# Fitting a nanobody to an Actinomadura carrier domain

A serine at the tip of a helix, flanked by an aspartate and a leucine, marks this site on a carrier domain-containing protein from Actinomadura. The nanobody covers that helix and the loops beside it. Nothing here has been made or assayed: structures and binding effects alike are predictions.

Target sequence: MSNAELGTADEFLTEMEDIYADLKQVRRSIRLGDVIAKDLGVDSLDALEMLVVLENTYGVTLVGNPQVAAVETVGDLHTLLGALTGARA

Starting nanobody: QVQLVESGGGLVQAGGSLRLSCAASESISSLLAMGWFRQAPGPEREFVATIVMRSGSTYYRNSVKGRFTISRDNAKNTVYLQMNNMKPEDTAVYYCAAMSPGENPLNLLPDYWGQGTQVTVSS

Modelled complex:
């Protein structure tokens, strides 16, 4: 099983909408400016599942990564994934 | 404060099995999650498996799914990692870790770590 390549911001938003639907059992539109905890209502358990899904998708370290603590918005998360996937090359 | 003590590490042939234990010094019922991380020579410490204390839900790194199982015994304040069909790439120091609920939901840094137990898989 190979790691996925990180897509554009718009492709990532679609991916986040699918993850959110699995977490919350409802669909909604997601924007880069949405604050993950506040605007999406993601609690610690939601975050754990979300980060495990993304970690497994991209082959990066997110659970236990101190850089994740600085992530507030969906856009911040996409930027961090870009840095992590770029660095492993 | 919670102390975590791992046991069960050792040397195993490829295809073999080991079971790791992690005993907590105090009740684990207030923790968000417990889990296992591993650190091989060179690579960074990586997530292996976690169990949510309240629900029992489990999550795994893809490379161990179907081979490793995390479980718990709340009465003994103990978490286990059953490792089957082991491969040389599983060779690492395995660390037990525990997370408390925090103010920032995305900050999933473990609050407590064990001392680590060596697992070596020979081909």
């Amino acid at each position: 099983m190979s790691n996925a390549e990180l897509g554009t911001a718009d492709e990532f938003l679609t991916e986040m909408e699918d993850i959110y639907a699995d977490l919350k059992q409802v669909r909604r539109s997601i924007r880069l400016g949405d604050v993950i905890a506040k605007d999406l209502g993601v609690d610690s358990l939601d975050a754990l599942e979300m980060l495990v899904v993304l970690e497994n998708t991209y082959g990066v370290t997110l659970v236990g990564n101190p850089q994740v603590a600085a992530v507030e918005t969906v856009g911040d998360l996409h930027t961090l994934l870009g840095a992590l996937t770029g660095a492993r090359a | 404060q919670v102390q975590l003590v791992e046991s069960g590490g050792g040397l195993v042939q490829a295809g073999g099995s080991l079971r790791l234990s992690c005993a907590a010094s105090e009740s684990i019922s207030s923790l968000l999650a417990m889990g296992w991380f591993r650190q091989a020579p060179g690579p960074e410490r990586e997530f292996v498996a976690t169990i949510v204390m309240r629900s029992g839900s489990t999550y795994y790194r893809n490379s161990v799914k179907g081979r490793f199982t995390i479980s718990r015994d709340n009465a003994k304040n103990t978490v286990y990692l059953q490792m089957n069909n082991m491969k040389p790439e599983d060779t690492a120091v395995y660390y037990c870790a525990a997370m408390s609920p925090g103010e920032n939901p995305l900050n999933l840094l473990p609050d407590y770590w064990g001392q680590g137990t060596q697992v070596t898989v020979s081909s």

## The helix face and its edges

The first candidate is Y59R/P105Y. Binder Tyr59, in CDR2, lies against target Leu48, Glu49 and Val52 and hydrogen-bonds to Glu49, while Pro105, in CDR3, touches target Ala37 and Asp43. The pair sharply weakens predicted affinity. No reliable bound arrangement emerges, so contacts cannot tell us which edit is responsible.

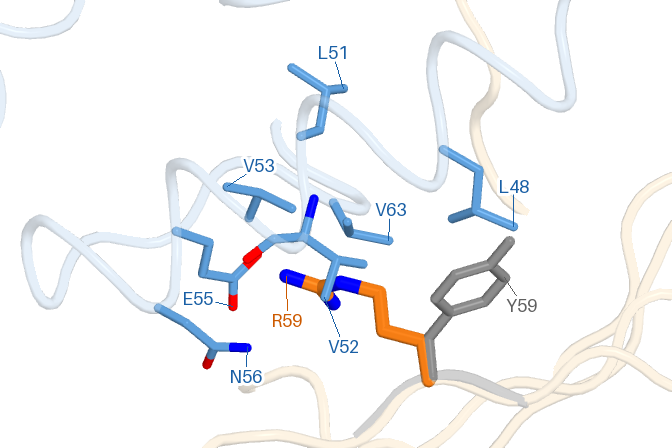
Y59R overlaid on the earlier pose near target Leu48, Val52 and Glu55, with the old side chain gray, the new one orange and target residues blue. Each close-up shows one of several predicted models, with close polar atoms joined by dashes; the discussion ignores those that don't recur across predictions.

Next is L32F/N107D. Binder Leu32, in CDR1, meets target Ser44 and Leu45, and Asn107, in CDR3, meets target Ala69. Under these edits the modelled interface becomes stronger, making this the current lead. Phe32 also reaches target Leu48, and Asp107 keeps its contact. Binder Tyr59 gains target Leu45, though binder Leu108 loses target Ala47 and Leu51. The ring plausibly covers the helix's leucines better, but neither edit is tried alone.

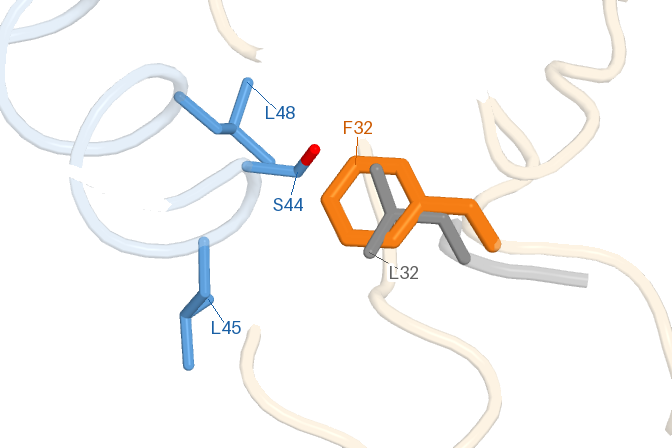
L32F beside target Ser44, Leu45 and Leu48.

Y59A replaces the tyrosine that now spans target Leu45, Leu48, Glu49 and Val52. This candidate is predicted to underperform the current lead. Alanine reaches only Val52, suggesting that the ring's broad coverage of the helix matters.

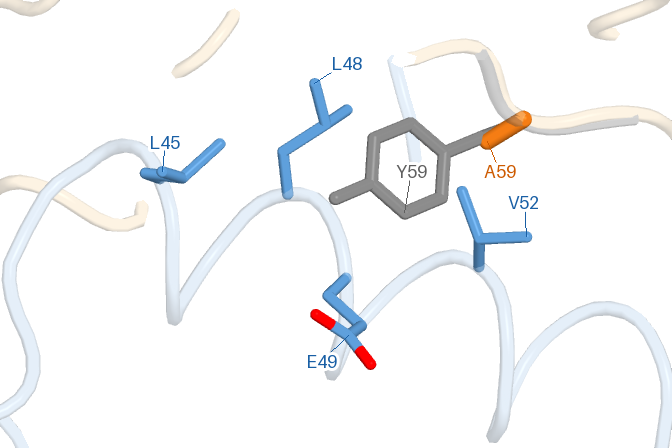
Y59A with target Leu45, Leu48, Glu49 and Val52.

L106N/D107S changes CDR3, where Leu106 rests on target Ile36 and Val71, and Asp107 on target Ala69. Predicted affinity drops steeply. Both new residues merely graze the target, and binder Pro105 loses target Ala37 and Asp43. A polar amide probably suits this greasy patch poorly, although the serine may contribute.

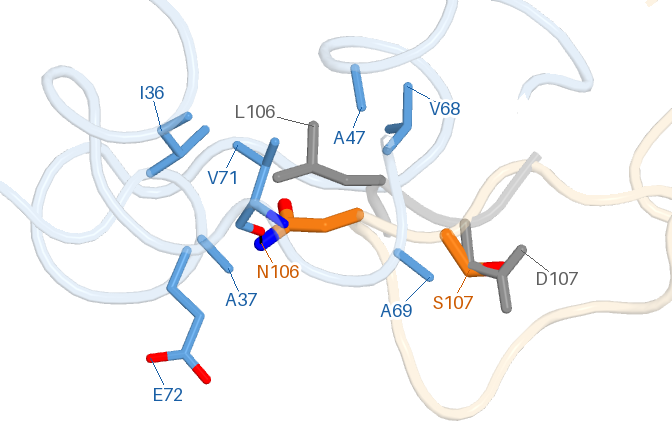
L106N/D107S near target Ile36, Val68, Ala69 and Val71.

F32K/Y59R swaps both binder rings that touch target Leu45 and Leu48 for positive side chains. The interface is expected to become much weaker. Lys32 retains only target Ser44, while Arg59 touches target Val52 and forms a salt bridge with Glu49. Neither touches the leucines, and the charge pair apparently cannot replace that nonpolar packing.

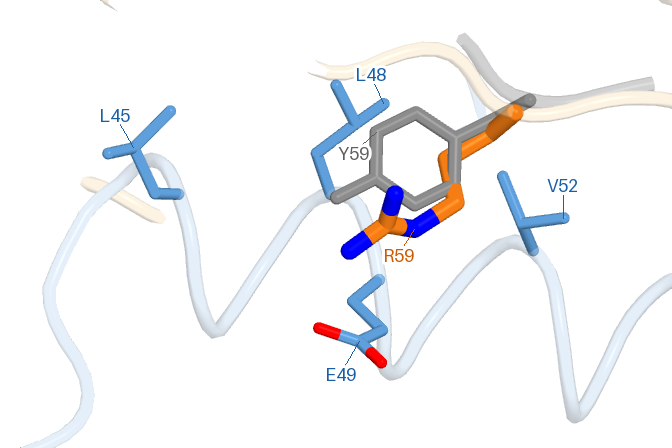
Y59R facing target Leu45, Leu48, Glu49 and Val52.

## CDR3 and the neighboring CDRs

R54K/G102S alters a CDR2 arginine and a CDR3 glycine, neither in steady contact with the target. This candidate beats the current lead in predicted binding, and both edits carry forward. Lys54 still has no steady partner, Ser102 brushes target Ser44, and binder Leu108 regains target Ala47. Replacing a flexible glycine may steady the loop, but the contacts explain little.

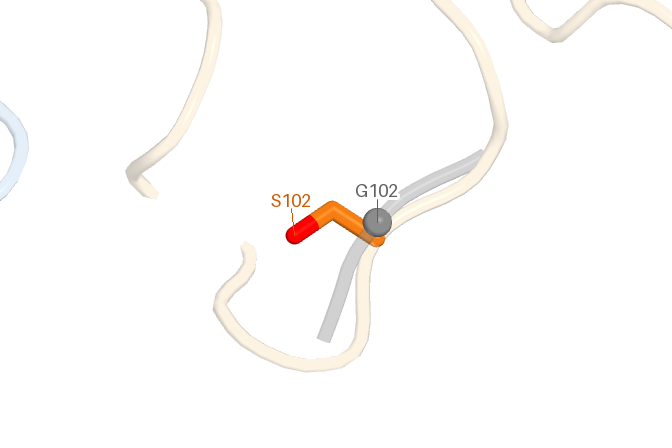
G102S, with no target residue near enough to draw.

P105T/L106F edits the proline on target Ala37 and Asp43 and the leucine on target Ile36 and Val71. It lowers predicted affinity. Thr105 adds target Val42, and Phe106 trades target Val71 for Ala47, Leu51 and Val68. Binder Asp107 loses target Ala69, so the added bulk or the missing proline may shift the loop.

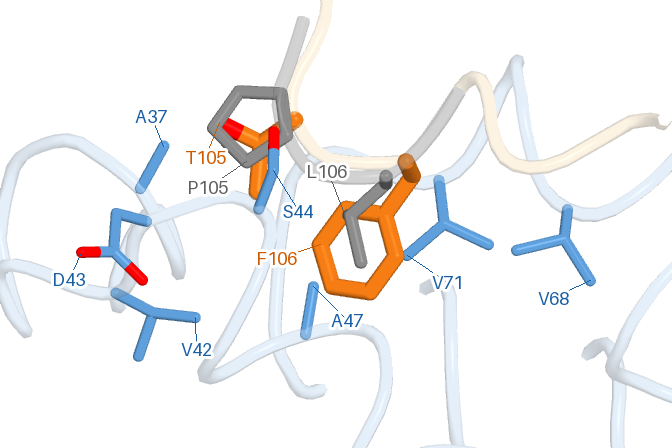
P105T/L106F among target Ala37, Val42, Asp43, Ala47 and Val68.

P105D/L108F changes the same proline along with binder Leu108, which now sits on target Ala47, Leu48 and Leu51. The computed interface becomes far weaker. Asp105 hydrogen-bonds to target Ser44 but lies against Asp43, where like charges may repel. Phe108 gains a backbone hydrogen bond to target Gly64 and loses Ala47, while binder Asn104 loses its bond to the backbone of target Ala69.

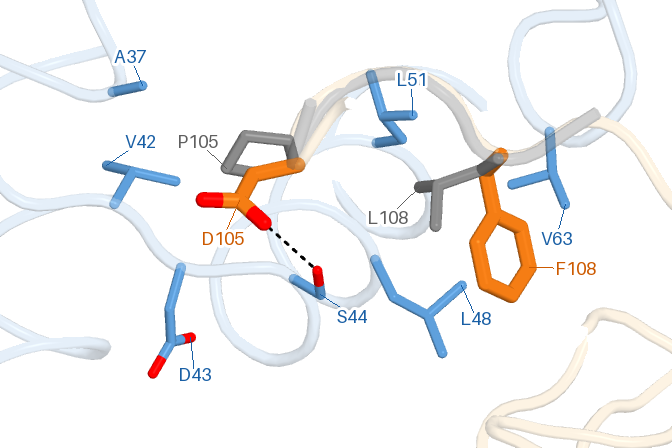
P105D/L108F near target Asp43, Ser44, Leu48 and Leu51.

T50W/P105Y replaces CDR2's Thr50, which touches target Leu48, and again the proline over target Ala37 and Asp43. Its predicted binding falls far short of the current lead's. Trp50 adds target Val63 and Tyr105 adds target Ser44. However, framework residues Phe37, Glu44 and Phe47 lose target Gly64, Thr61 and Val63 respectively, as though the large rings wedge the framework away.

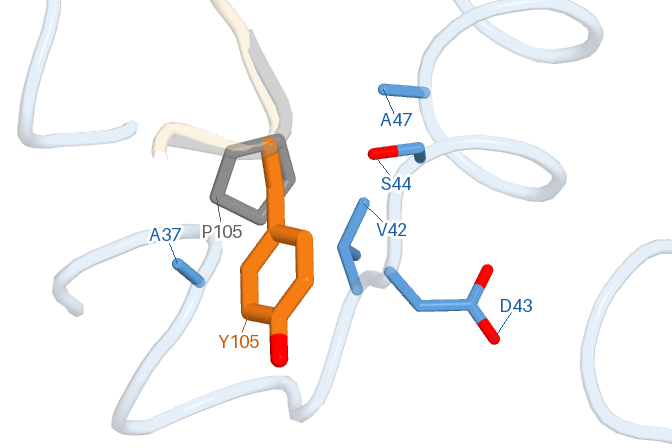
P105Y beside target Ala37, Asp43 and Ser44.

L106M/L108Y edits two binder leucines, one on target Ile36 and Val71, the other on target Ala47, Leu48 and Leu51. It greatly reduces predicted affinity. Met106 adds target Met50 and Val68. Tyr108 keeps the leucine's partners and hydrogen-bonds to the target backbone at Ser44, Leu48 and Gly64, while binder Leu109 loses Gly64. Those bonds may not repay the cost of burying a larger, more polar side chain.

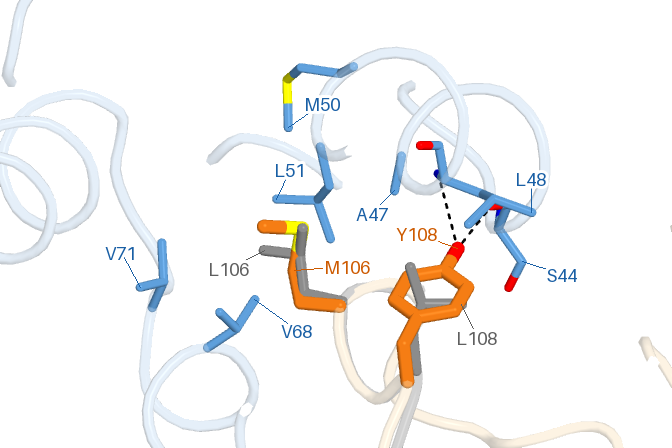
L106M/L108Y with target Ser44, Leu48, Met50, Leu51 and Val71.

L106F/D107Y puts rings at the positions touching target Ile36, Val71 and Ala69. The modelled interface becomes weaker. Phe106 again exchanges target Val71 for Ala47, Leu51 and Val68, and Tyr107 only skims Ala69. Both candidates with Phe106 loosen the neighboring residue's contact, hinting that this ring displaces the loop.

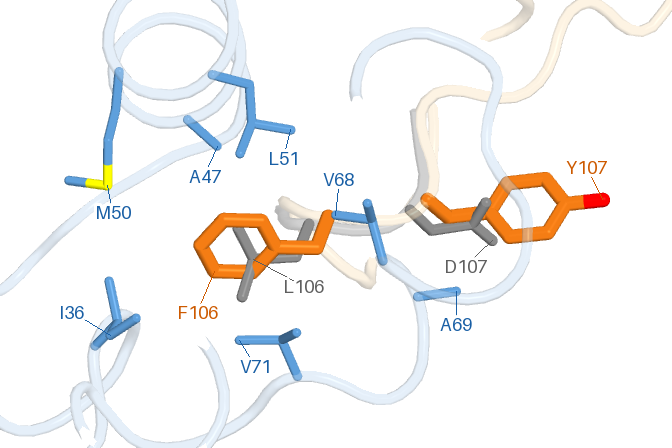
L106F/D107Y near target Ile36, Leu51, Val68 and Ala69.

F32K/V52I changes binder Phe32, on target Ser44 and Leu45, and the binder's own Val52, a CDR2 residue on target Leu45. This candidate is predicted to trail the current lead by a wide margin. Ile52 adds target Leu48, but Lys32 keeps only Ser44. Lysine beside a nonpolar surface is the likelier cause, though it is never tried alone.

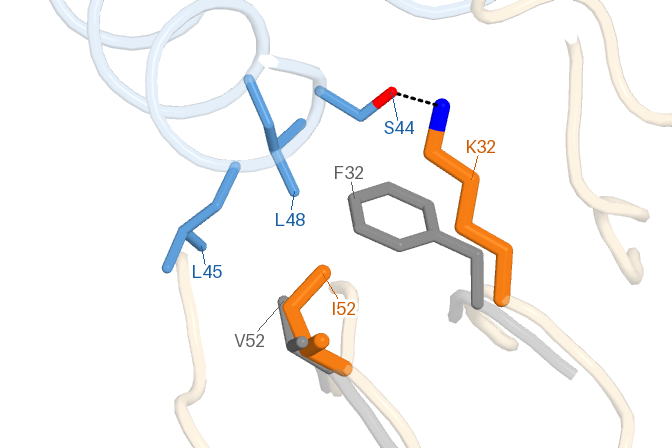
F32K/V52I against target Ser44, Leu45 and Leu48.

## Around target Gly64 and Pro66

L109V shortens a CDR3 leucine that contacts target Gly64 and Pro66. It improves predicted affinity and joins the current lead. Val109 keeps Pro66, while Gly64 now forms a backbone hydrogen bond with binder Leu108. The smaller side chain may let the backbones approach. That bond also appears in several weaker candidates, so it is no guarantee of a gain.

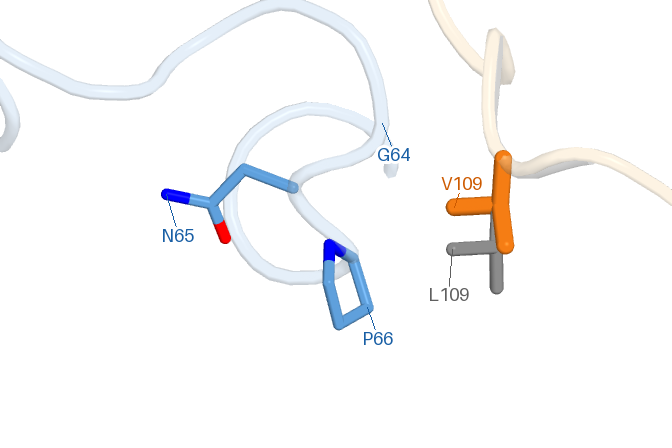
L109V beside target Gly64, Asn65 and Pro66.

V109Y/P110Y replaces that valine on target Pro66 and the adjacent binder proline, which grazes target Gly64. The interface is predicted to weaken. Tyr110 settles on target Val63 and Gly64, but Tyr109 hardly reaches Pro66. Binder Phe32 loses target Leu45 and Leu48, and binder Asn104 loses its bond to target Ala69, suggesting that bulk here tilts the nanobody.

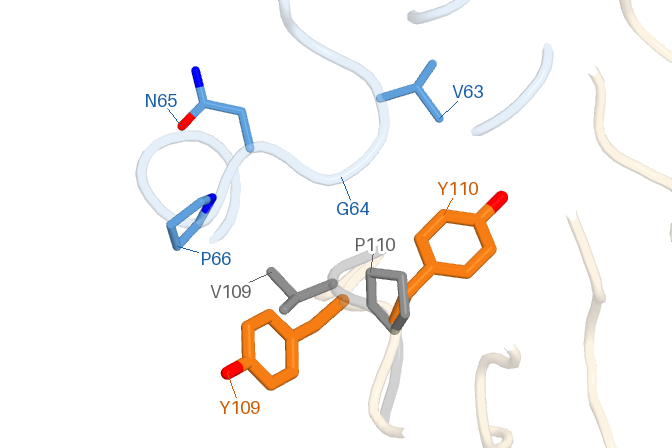
V109Y/P110Y along target Val63, Gly64 and Pro66.

## CDR3 near target Ile36 and Ser44

L106M alone changes the leucine on target Ile36 and Val71. This candidate roughly matches the current lead in predicted binding, and leucine stays. Methionine keeps both partners and adds target Met50 and Val68, so a flexible nonpolar chain seems tolerated. That points to L108Y as the main liability in L106M/L108Y.

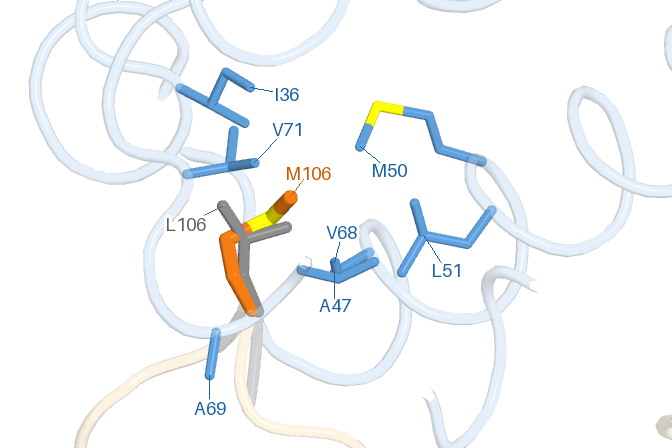
L106M among target Ile36, Met50, Val68 and Val71.

S102F enlarges the binder serine that brushes target Ser44. It weakens predicted affinity. Phe102 makes the same glancing contact, which leaves the result unexplained, though an unburied ring could be unfavorable.

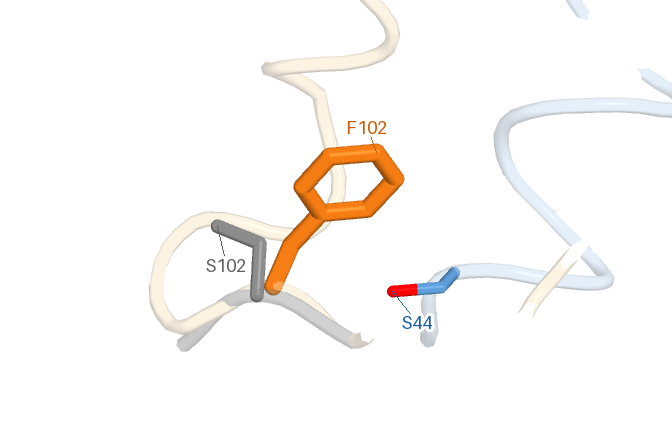
S102F near target Ser44.

## The whole interface

The best design carries L32F/R54K/G102S/N107D/L109V. It is predicted to bind far better than the starting nanobody, with a confidently modelled interface.

Final sequence: QVQLVESGGGLVQAGGSLRLSCAASESISSLFAMGWFRQAPGPEREFVATIVMKSGSTYYRNSVKGRFTISRDNAKNTVYLQMNNMKPEDTAVYYCAAMSPSENPLDLVPDYWGQGTQVTVSS

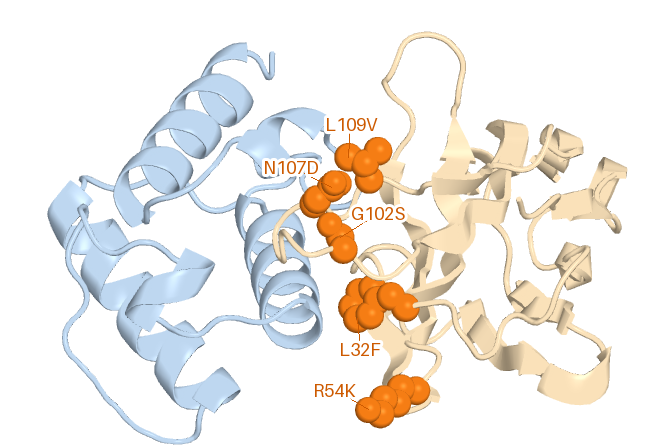
The final complex, with the target pale blue, the binder pale orange and side chains that differ from the start as orange spheres.

The predictions favor aromatic rings at binder positions 32 and 59, covering target Leu45 and Leu48 with support from binder Thr50 and Val52. In CDR3 they favor Pro105, leucine or methionine at 106, Leu108 against the helix, and a compact valine at 109. The best design also keeps framework Phe37 and Phe47 on target Val63. Its polar links run from binder Arg61 to target Glu55, binder Tyr60 and Asn62 to target Asn56, and binder Asn104 to target Ala69.

The predictions argue against alanine at binder position 59 and phenylalanine at 102. With the caveat that the evidence comes from paired edits, they also discourage positive charges at 32 and 59, a polar residue at 106, replacing Pro105, and large rings at 50 or along CDR3's contact surface, even when those rings touch more of the target.